Target, the RNA polymerase-binding transcription factor DksA from Actinomycetes: MDEAAEADPPERPGTDHSAAAERIRRARAEAAALAESLTRQWDGVVDAAALTANDDEHDPEGPTIAWEREQLRAMRERVRRELADLDRADRRLRDGVYWTCEGCQGPIPAERLSARPTARTCIGCA

Starting binder, a 68-residue minibinder: PFHLLLEHASAFRQFAFFAAGIPSEKIRKRAFRKFLLKQGHEEFSEVANNPKKLDQYYKKFYELYMAD

Modelled complex:
Amino acid sequence: MDEAAEADPPERPGTDHSAAAERIRRARAEAAALAESLTRQWDGVVDAAALTANDDEHDPEGPTIAWEREQLRAMRERVRRELADLDRADRRLRDGVYWTCEGCQGPIPAERLSARPTARTCIGCA
Amino acid sequence: PFHLLLEHASAFRQFAFFAAGIPSEKIRKRAFRKFLLKQGHEEFSEVANNPKKLDQYYKKFYELYMAD
Repeated sequence: MDEAAEADPPERPGTDHSAAAERIRRARAEAAALAESLTRQWDGVVDAAALTANDDEHDPEGPTIAWEREQLRAMRERVRRELADLDRADRRLRDGVYWTCEGCQGPIPAERLSARPTARTCIGCA
Repeated sequence: PFHLLLEHASAFRQFAFFAAGIPSEKIRKRAFRKFLLKQGHEEFSEVANNPKKLDQYYKKFYELYMAD
């Protein structure tokens, strides 16, 4: 059964805790879906290079199948690392240090965490 | 303002995974432009077709999604 149409403001948790948890969950779902997609593409032919080559430059030979497979392998590894970093972000949220820069102990800007929920440092310490 | 970059964070995070494998800044910026055009949004097309705006948006995208 749905809640009433009007939503009251939620009970105030620790600052933005619910929003941060939701962003981490969403980013994890995105990364997991990408990992699944890349695994399927690993066995098939995918022209991942279309975003990077053969646009406005002469490239008489184009990317090879081996190069495309290496791009897929590299992307899969980056996504696996992102999933591990999202687990760390969850731990940082539980530990009360999510908004604290590990480099200078000052705040991590909200804009940075909105774009990259896995950030552990402010822009100056990155 | 660069609000489009934050309003579409999921798409830009996914593009960043691909872009991390591009070693050349010139090629990465060109891929960024093509990515903007593929989104089908008029505002993104305006940015992609204006060299000054494209440069500004690319730099902000890099700061938000790729800089460590």

The starting binder's second helix lies against target residues E30, L34, R78, V79 and E82, all in helices. Its fifth helix and tail meet target E111, A115, R116 and I123, while its third helix and nearby residues reach target L51, T52 and D55. All structures and binding changes here are computed predictions, not observations. Each trial edits the incumbent, the best binder so far.

Trial 1 combines L6E and K34V. In the binder, L6 on the first helix rests against target E111, and K34 on the third forms a salt bridge with target D55. The variant is predicted to be less able to bind the target. It has no reliable pose; a new negative charge beside E111 may be unfavorable, though neither edit is isolated.

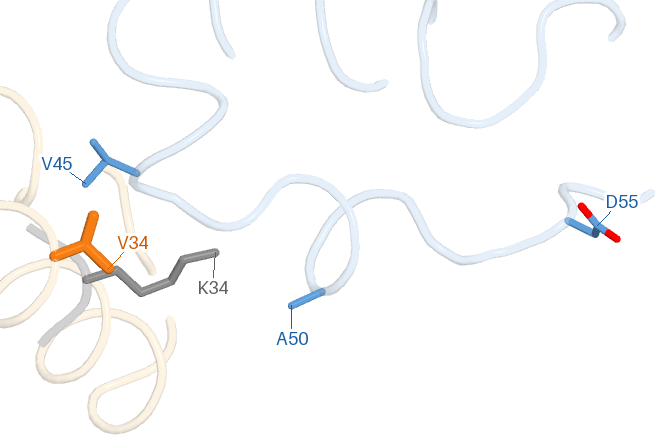
K34V is shown with target V45, A50 and D55, with the old side chain gray, the new one orange and target residues blue. These views use one predicted model apiece and draw its polar contacts as dashes; the discussion ignores those that don't recur across predictions.

Trial 2 makes R13N and F17I on the second helix. Binder R13 pairs with target E30 and hydrogen-bonds to the target's A115 backbone, while F17 lies against target L34, R78, V79 and E82. The predicted binding call is a loss. N13 keeps the backbone bond but not the salt bridge, and I17 no longer reaches L34 or V79. New backbone bonds to target R112 and R116 apparently do not compensate.

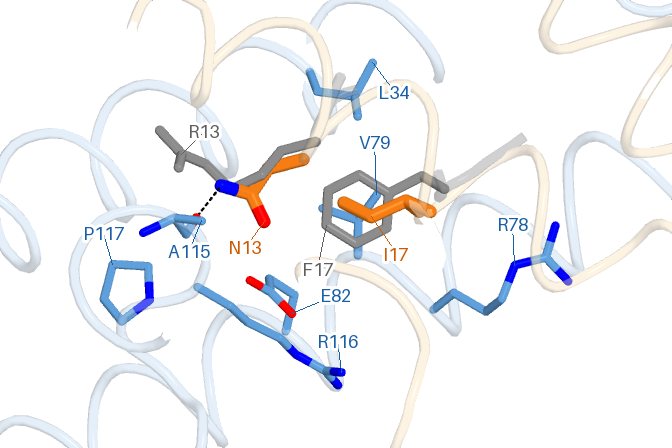
F17I and R13N are shown with target L34, R78, V79, E82 and A115.

Trial 3 pairs F17Y, at the same position, with L64H on the fifth helix, where the leucine touches target E111 and A115. With both included, the binder is expected to underperform the incumbent by a wide margin. No dependable pose emerges. Each edit brings a polar group into a packing contact, where it could be costly to bury.

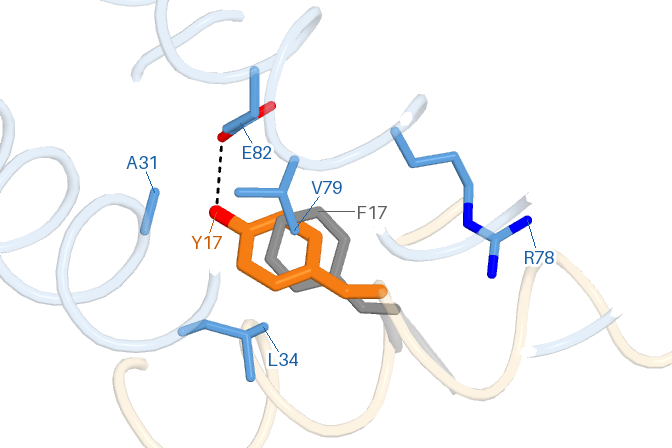
F17Y is shown with target L34, R78, V79 and E82.

Trial 4 tests L64M and Y65F, neighboring binder residues that both lie against target A115. The variant is modelled to bind less strongly than the incumbent. Both replacements still touch A115, but M64 leaves target E111, the pose shifts, and binder K34 separates from target D55. Even conservative changes may disturb the fit here.

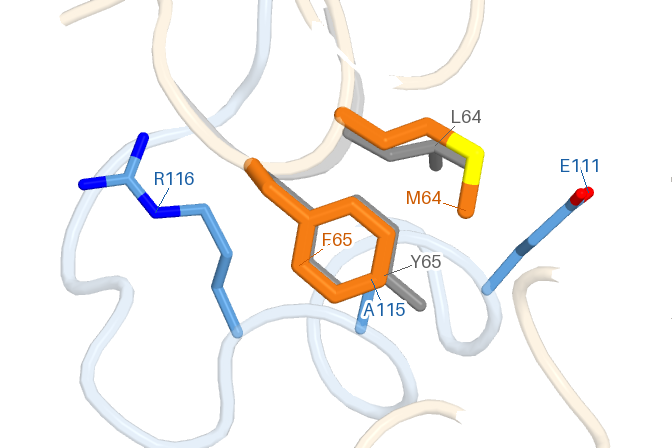
L64M and Y65F are shown with target E111, A115 and R116.

Trial 5 introduces R13K and A20S. Binder R13 links target E30 and A115, and A20, further along the second helix, touches target R78. Relative to the incumbent, the edits make a far poorer predicted binder, with no trustworthy pose. Lysine keeps the charge but lacks arginine's branched hydrogen-bonding group, which may be needed to reach both partners. A20S could also contribute.

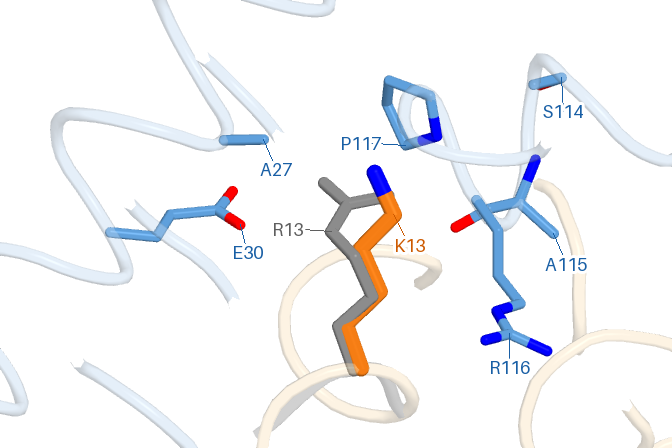
R13K, laid onto the incumbent's pose, is shown with target E30, A115 and P117.

Trial 6 makes I22Y and K38G. Binder I22, in a loop, touches target T52, and K38 on the third helix touches target L51. The computed bond with the target is about as strong as in the incumbent, which stays. The pose shifts, neither new residue holds a contact, and the salt bridge to target D55 disappears, suggesting that this patch contributes little.

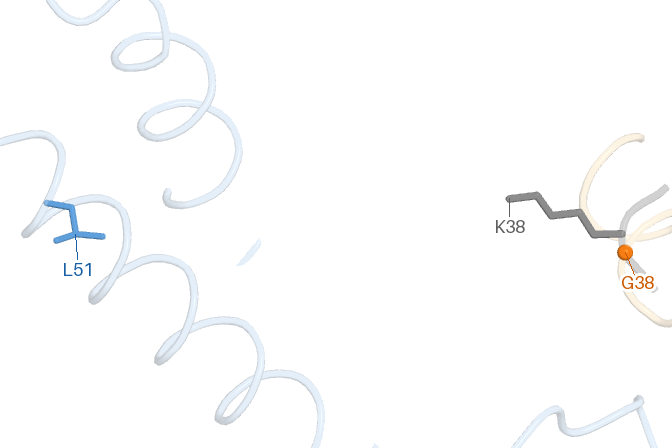
K38G is shown with target L51.

Trial 7 combines A31L and A67S. Binder A31 on the third helix only grazes target L51, while A67 in the tail bonds to target R116 through its backbone. The variant is predicted to be about as able to bind, and is not kept. L31 finds no lasting partner, and S67 retains the backbone bond, which needs no particular side chain.

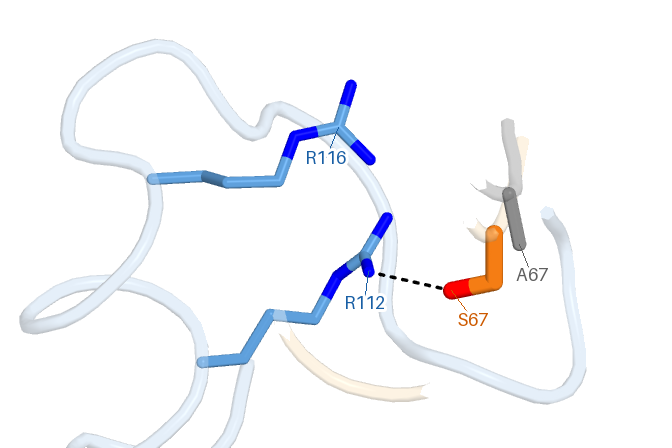
A67S is shown with target R112 and R116.

Trial 8 tests R13W and Y65L, replacing two binder residues that contact target A115, with R13 also pairing with target E30. The predicted binding call is a large loss. The model settles on no pose. Tryptophan cannot form the salt bridge and leucine lacks tyrosine's flat ring, so either could be responsible.

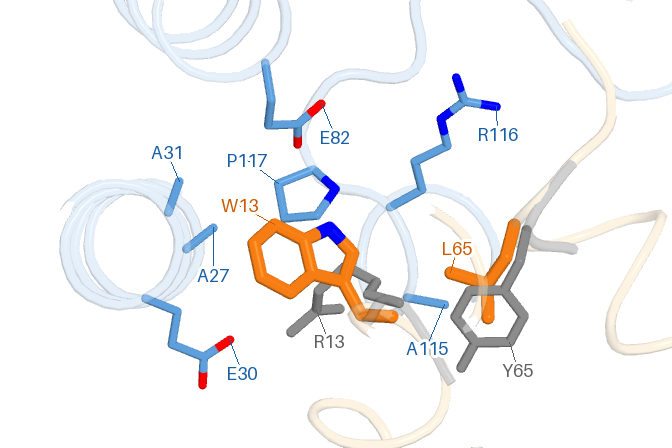
R13W and Y65L are shown with target E30, A115, R116 and P117.

Trial 9 makes A31D and K34I on the third helix, where the old residues brush target L51 and pair with target D55, respectively. With these edits, the binder is expected to track the incumbent closely, and they are dropped. Neither replacement keeps a stable contact. The D55 salt bridge thus appears dispensable, making L6E the likelier cause in trial 1.

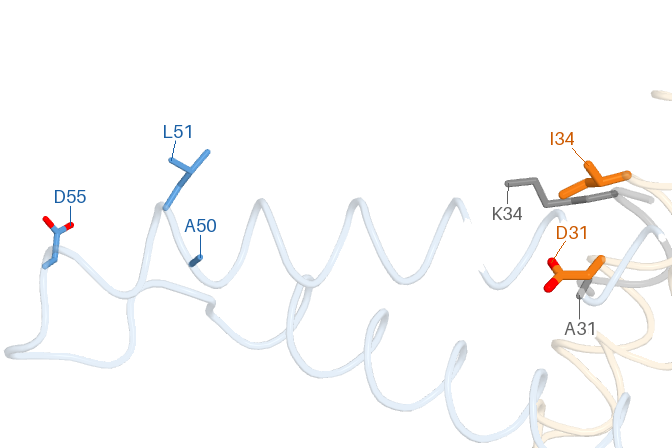
K34I and A31D are shown with target A50, L51 and D55.

Trial 10 pairs K26E with L64W. Binder K26 on the third helix has no persistent target contact, whereas L64 sits against target E111 and A115. The variant is modelled to bind far less strongly than the incumbent, and no pose is reliable. Tryptophan may be too bulky for the site, although an indirect effect of the charge reversal cannot be excluded.

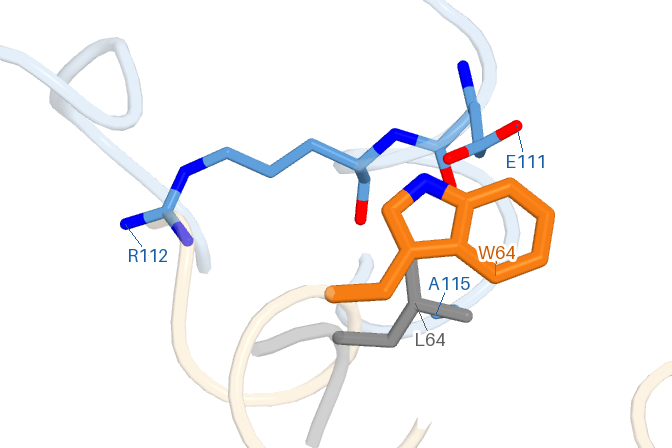
L64W, laid onto the incumbent's pose, is shown with target E111, R112 and A115.

Trial 11 combines K34V with Y65N, changing binder residues that contact target D55 and A115, respectively. Relative to the incumbent, the pair makes a much poorer predicted binder, again without a credible pose. Since position 34 tolerated isoleucine in trial 9, exchanging the ring at position 65 for a small polar group is the more plausible cause.

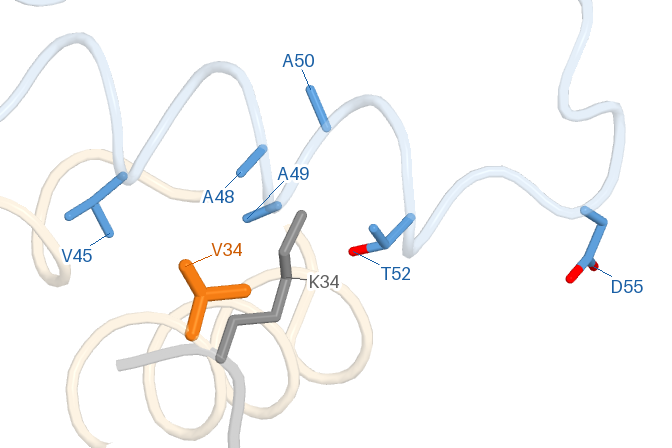
K34V is shown with target V45, A50, T52 and D55.

Trial 12 makes E63W and D68G. Binder E63 on the fifth helix touches target I123 and lies near the like-charged target E111, while the terminal D68 forms a salt bridge with target R116. The computed bond is about as strong as in the incumbent, which remains. W63 lies against target P109, E111 and I123 and gains a backbone bond to R112, but G68 makes only glancing contacts. Added packing and relief of repulsion may offset the lost salt bridge.

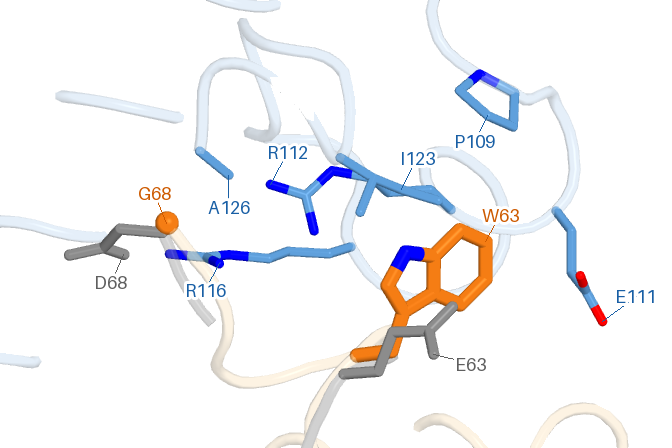
E63W and D68G are shown with target P109, E111, R112, R116 and I123.

Trial 13 tests R30Y and L64I. Binder R30 on the third helix rests against target D55, and L64 against target E111 and A115. The variant is predicted to be far less able to bind, and its pose is unresolved. Isoleucine matches leucine's size but branches nearer the backbone. Every variant altering L64 has fared worse, suggesting a need for leucine's shape, though each carries another edit.

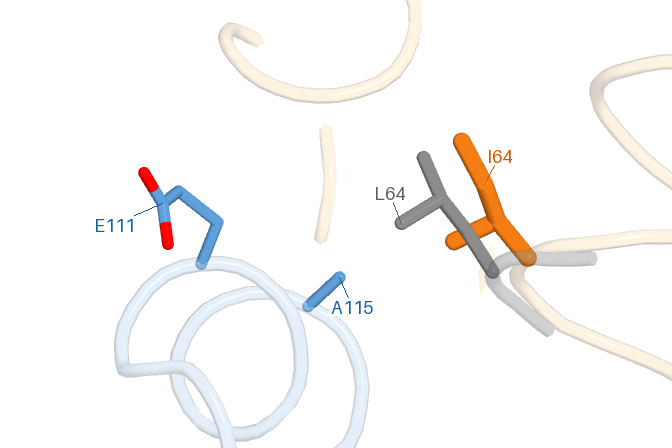
L64I is shown with target E111 and A115.

Trial 14 combines K34A and K53L. Binder K34 pairs with target D55, and K53 on the fifth helix has no regular target partner. The predicted binding call is essentially no change, so the incumbent stays. In a shifted pose, A34 touches target A48, binder F18 meets target W42 and V45, and binder K38 bonds to the target's G44 backbone. Contacts in this region seem interchangeable.

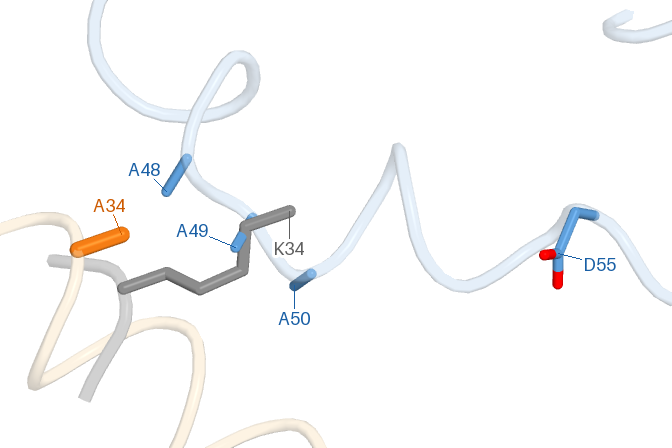
K34A is shown with target A48, A49, A50 and D55.

Trial 15 makes Y57F and A67P. Binder Y57 on the fifth helix holds no target contact, and the A67 backbone bonds to target R116. With both included, the binder is expected to outbind the incumbent, and it becomes the new incumbent. F57 stays off the interface and P67 gives up the backbone bond, but the pose shifts. The backbones of binder E63 and M66 now bond to target R112, L6 reaches target A115, and D68 gains partners, while the D55 bridge and F17's backbone bond to target R78 are lost. Proline may stiffen the tail in a useful conformation, though its effect cannot be separated from that of Y57F.

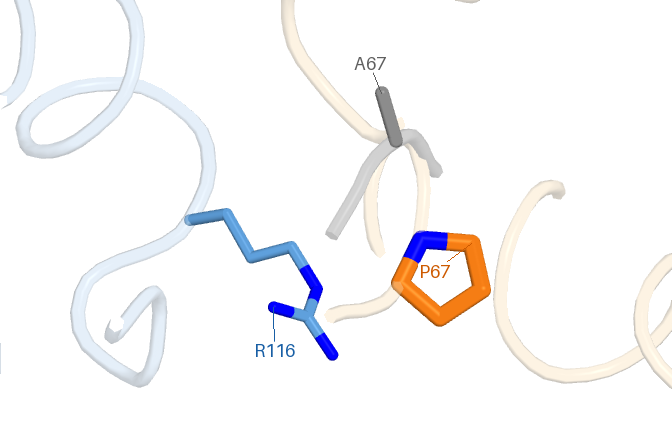
A67P is shown with target R116, with the old binder laid onto the new pose.

Trial 16 tests S10N and D68I on this incumbent. Binder S10 on the second helix hydrogen-bonds to target E30. D68 now forms salt bridges with target R112, R116 and R120, touches A119, and hydrogen-bonds to R120 and T121. The variant is modelled to bind far less strongly, with no dependable pose. A hydrocarbon side chain cannot replace those polar interactions, which probably matter more than the tail's sparser contacts did in trial 12. S10N may add to the loss.

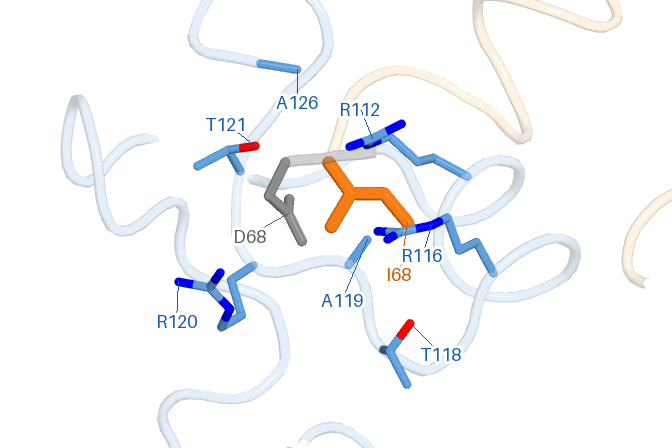
D68I, laid onto the incumbent's pose, is shown with target R112, R116, R120 and T121.

Trial 17 pairs F17L with F44M. Binder F17 now lies against target L34, M75, R78 and V79, whereas F44 on the fourth helix has no sustained target contact. Relative to the incumbent, the edits make a far better predicted binder, and both are carried forward. L17 touches target M75 and E82 and restores the backbone bond to R78, while binder L64 regains target A115. Leucine may seat the helix better than an aromatic ring or isoleucine, but those were tested in other backgrounds. M44, though off the interface, could act through the binder's fold.

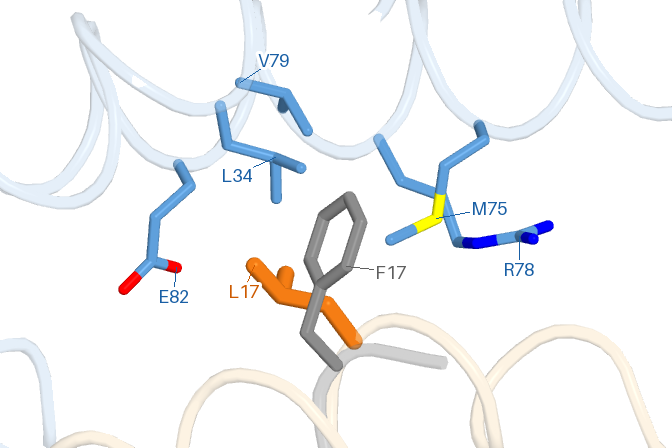
F17L is shown with target L34, M75, R78, V79 and E82.

Trial 18 combines Y65F and D68I. Binder Y65 rests on target A115 and bonds to R116 through its backbone, and D68 retains its network around target R112, R116, R120 and T121. The computed bond with the target is far weaker than in the incumbent. F65 keeps only its A115 contact, I68 merely leans on R116, and binder L64 and M66 lose contacts with target A115 and R112, respectively. Removing the acidic side chain probably loosens the tail, although Y65F also appeared in the weaker variant of trial 4.

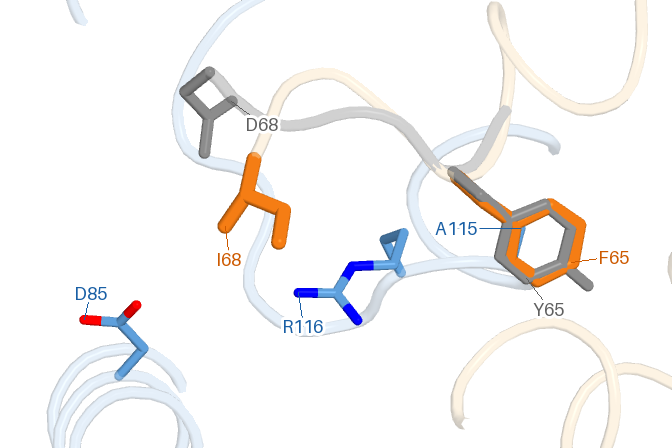
D68I and Y65F are shown with target D85, A115 and R116, with the old binder laid onto the new pose.

The best design overall comes from trial 17 and carries F17L, F44M, Y57F and A67P. It is predicted to bind far better than the start, with a confidently modelled interface.

Final binder: PFHLLLEHASAFRQFALFAAGIPSEKIRKRAFRKFLLKQGHEEMSEVANNPKKLDQFYKKFYELYMPD

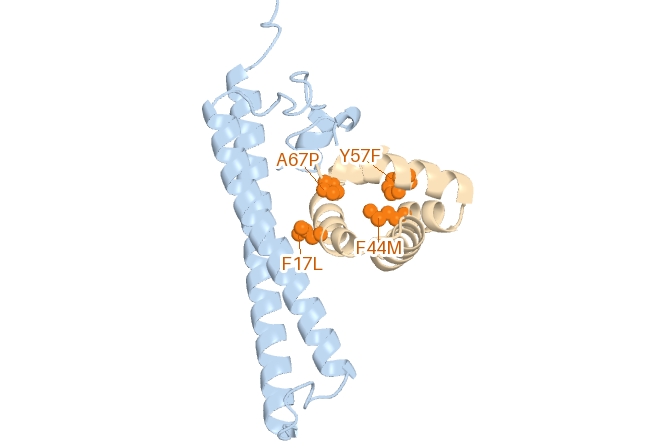
The final complex is shown with the target pale blue, the binder pale orange and side chains that differ from the start as orange spheres.

For this target, the predictions favor a binder anchored through its second helix, fifth helix and tail, although paired edits leave individual contributions uncertain. On the second helix, they favor serine at position 10 and arginine at 13 facing target E30, with leucine at 17 against target M75 and E82. Around target A115, they favor leucines at binder positions 6 and 64 and tyrosine at 65, with K60 pairing with target E111 nearby. In the tail, they favor proline at 67, introduced together with F57, and aspartate at 68 among target R112, R116 and R120.

The predictions argue against replacing binder R13, L64 or Y65, even conservatively, and against an acid at position 6 or a hydrophobic residue at 68. Reworking the contacts with target L51, T52 and D55 brings no predicted gain, and the final interface does without them.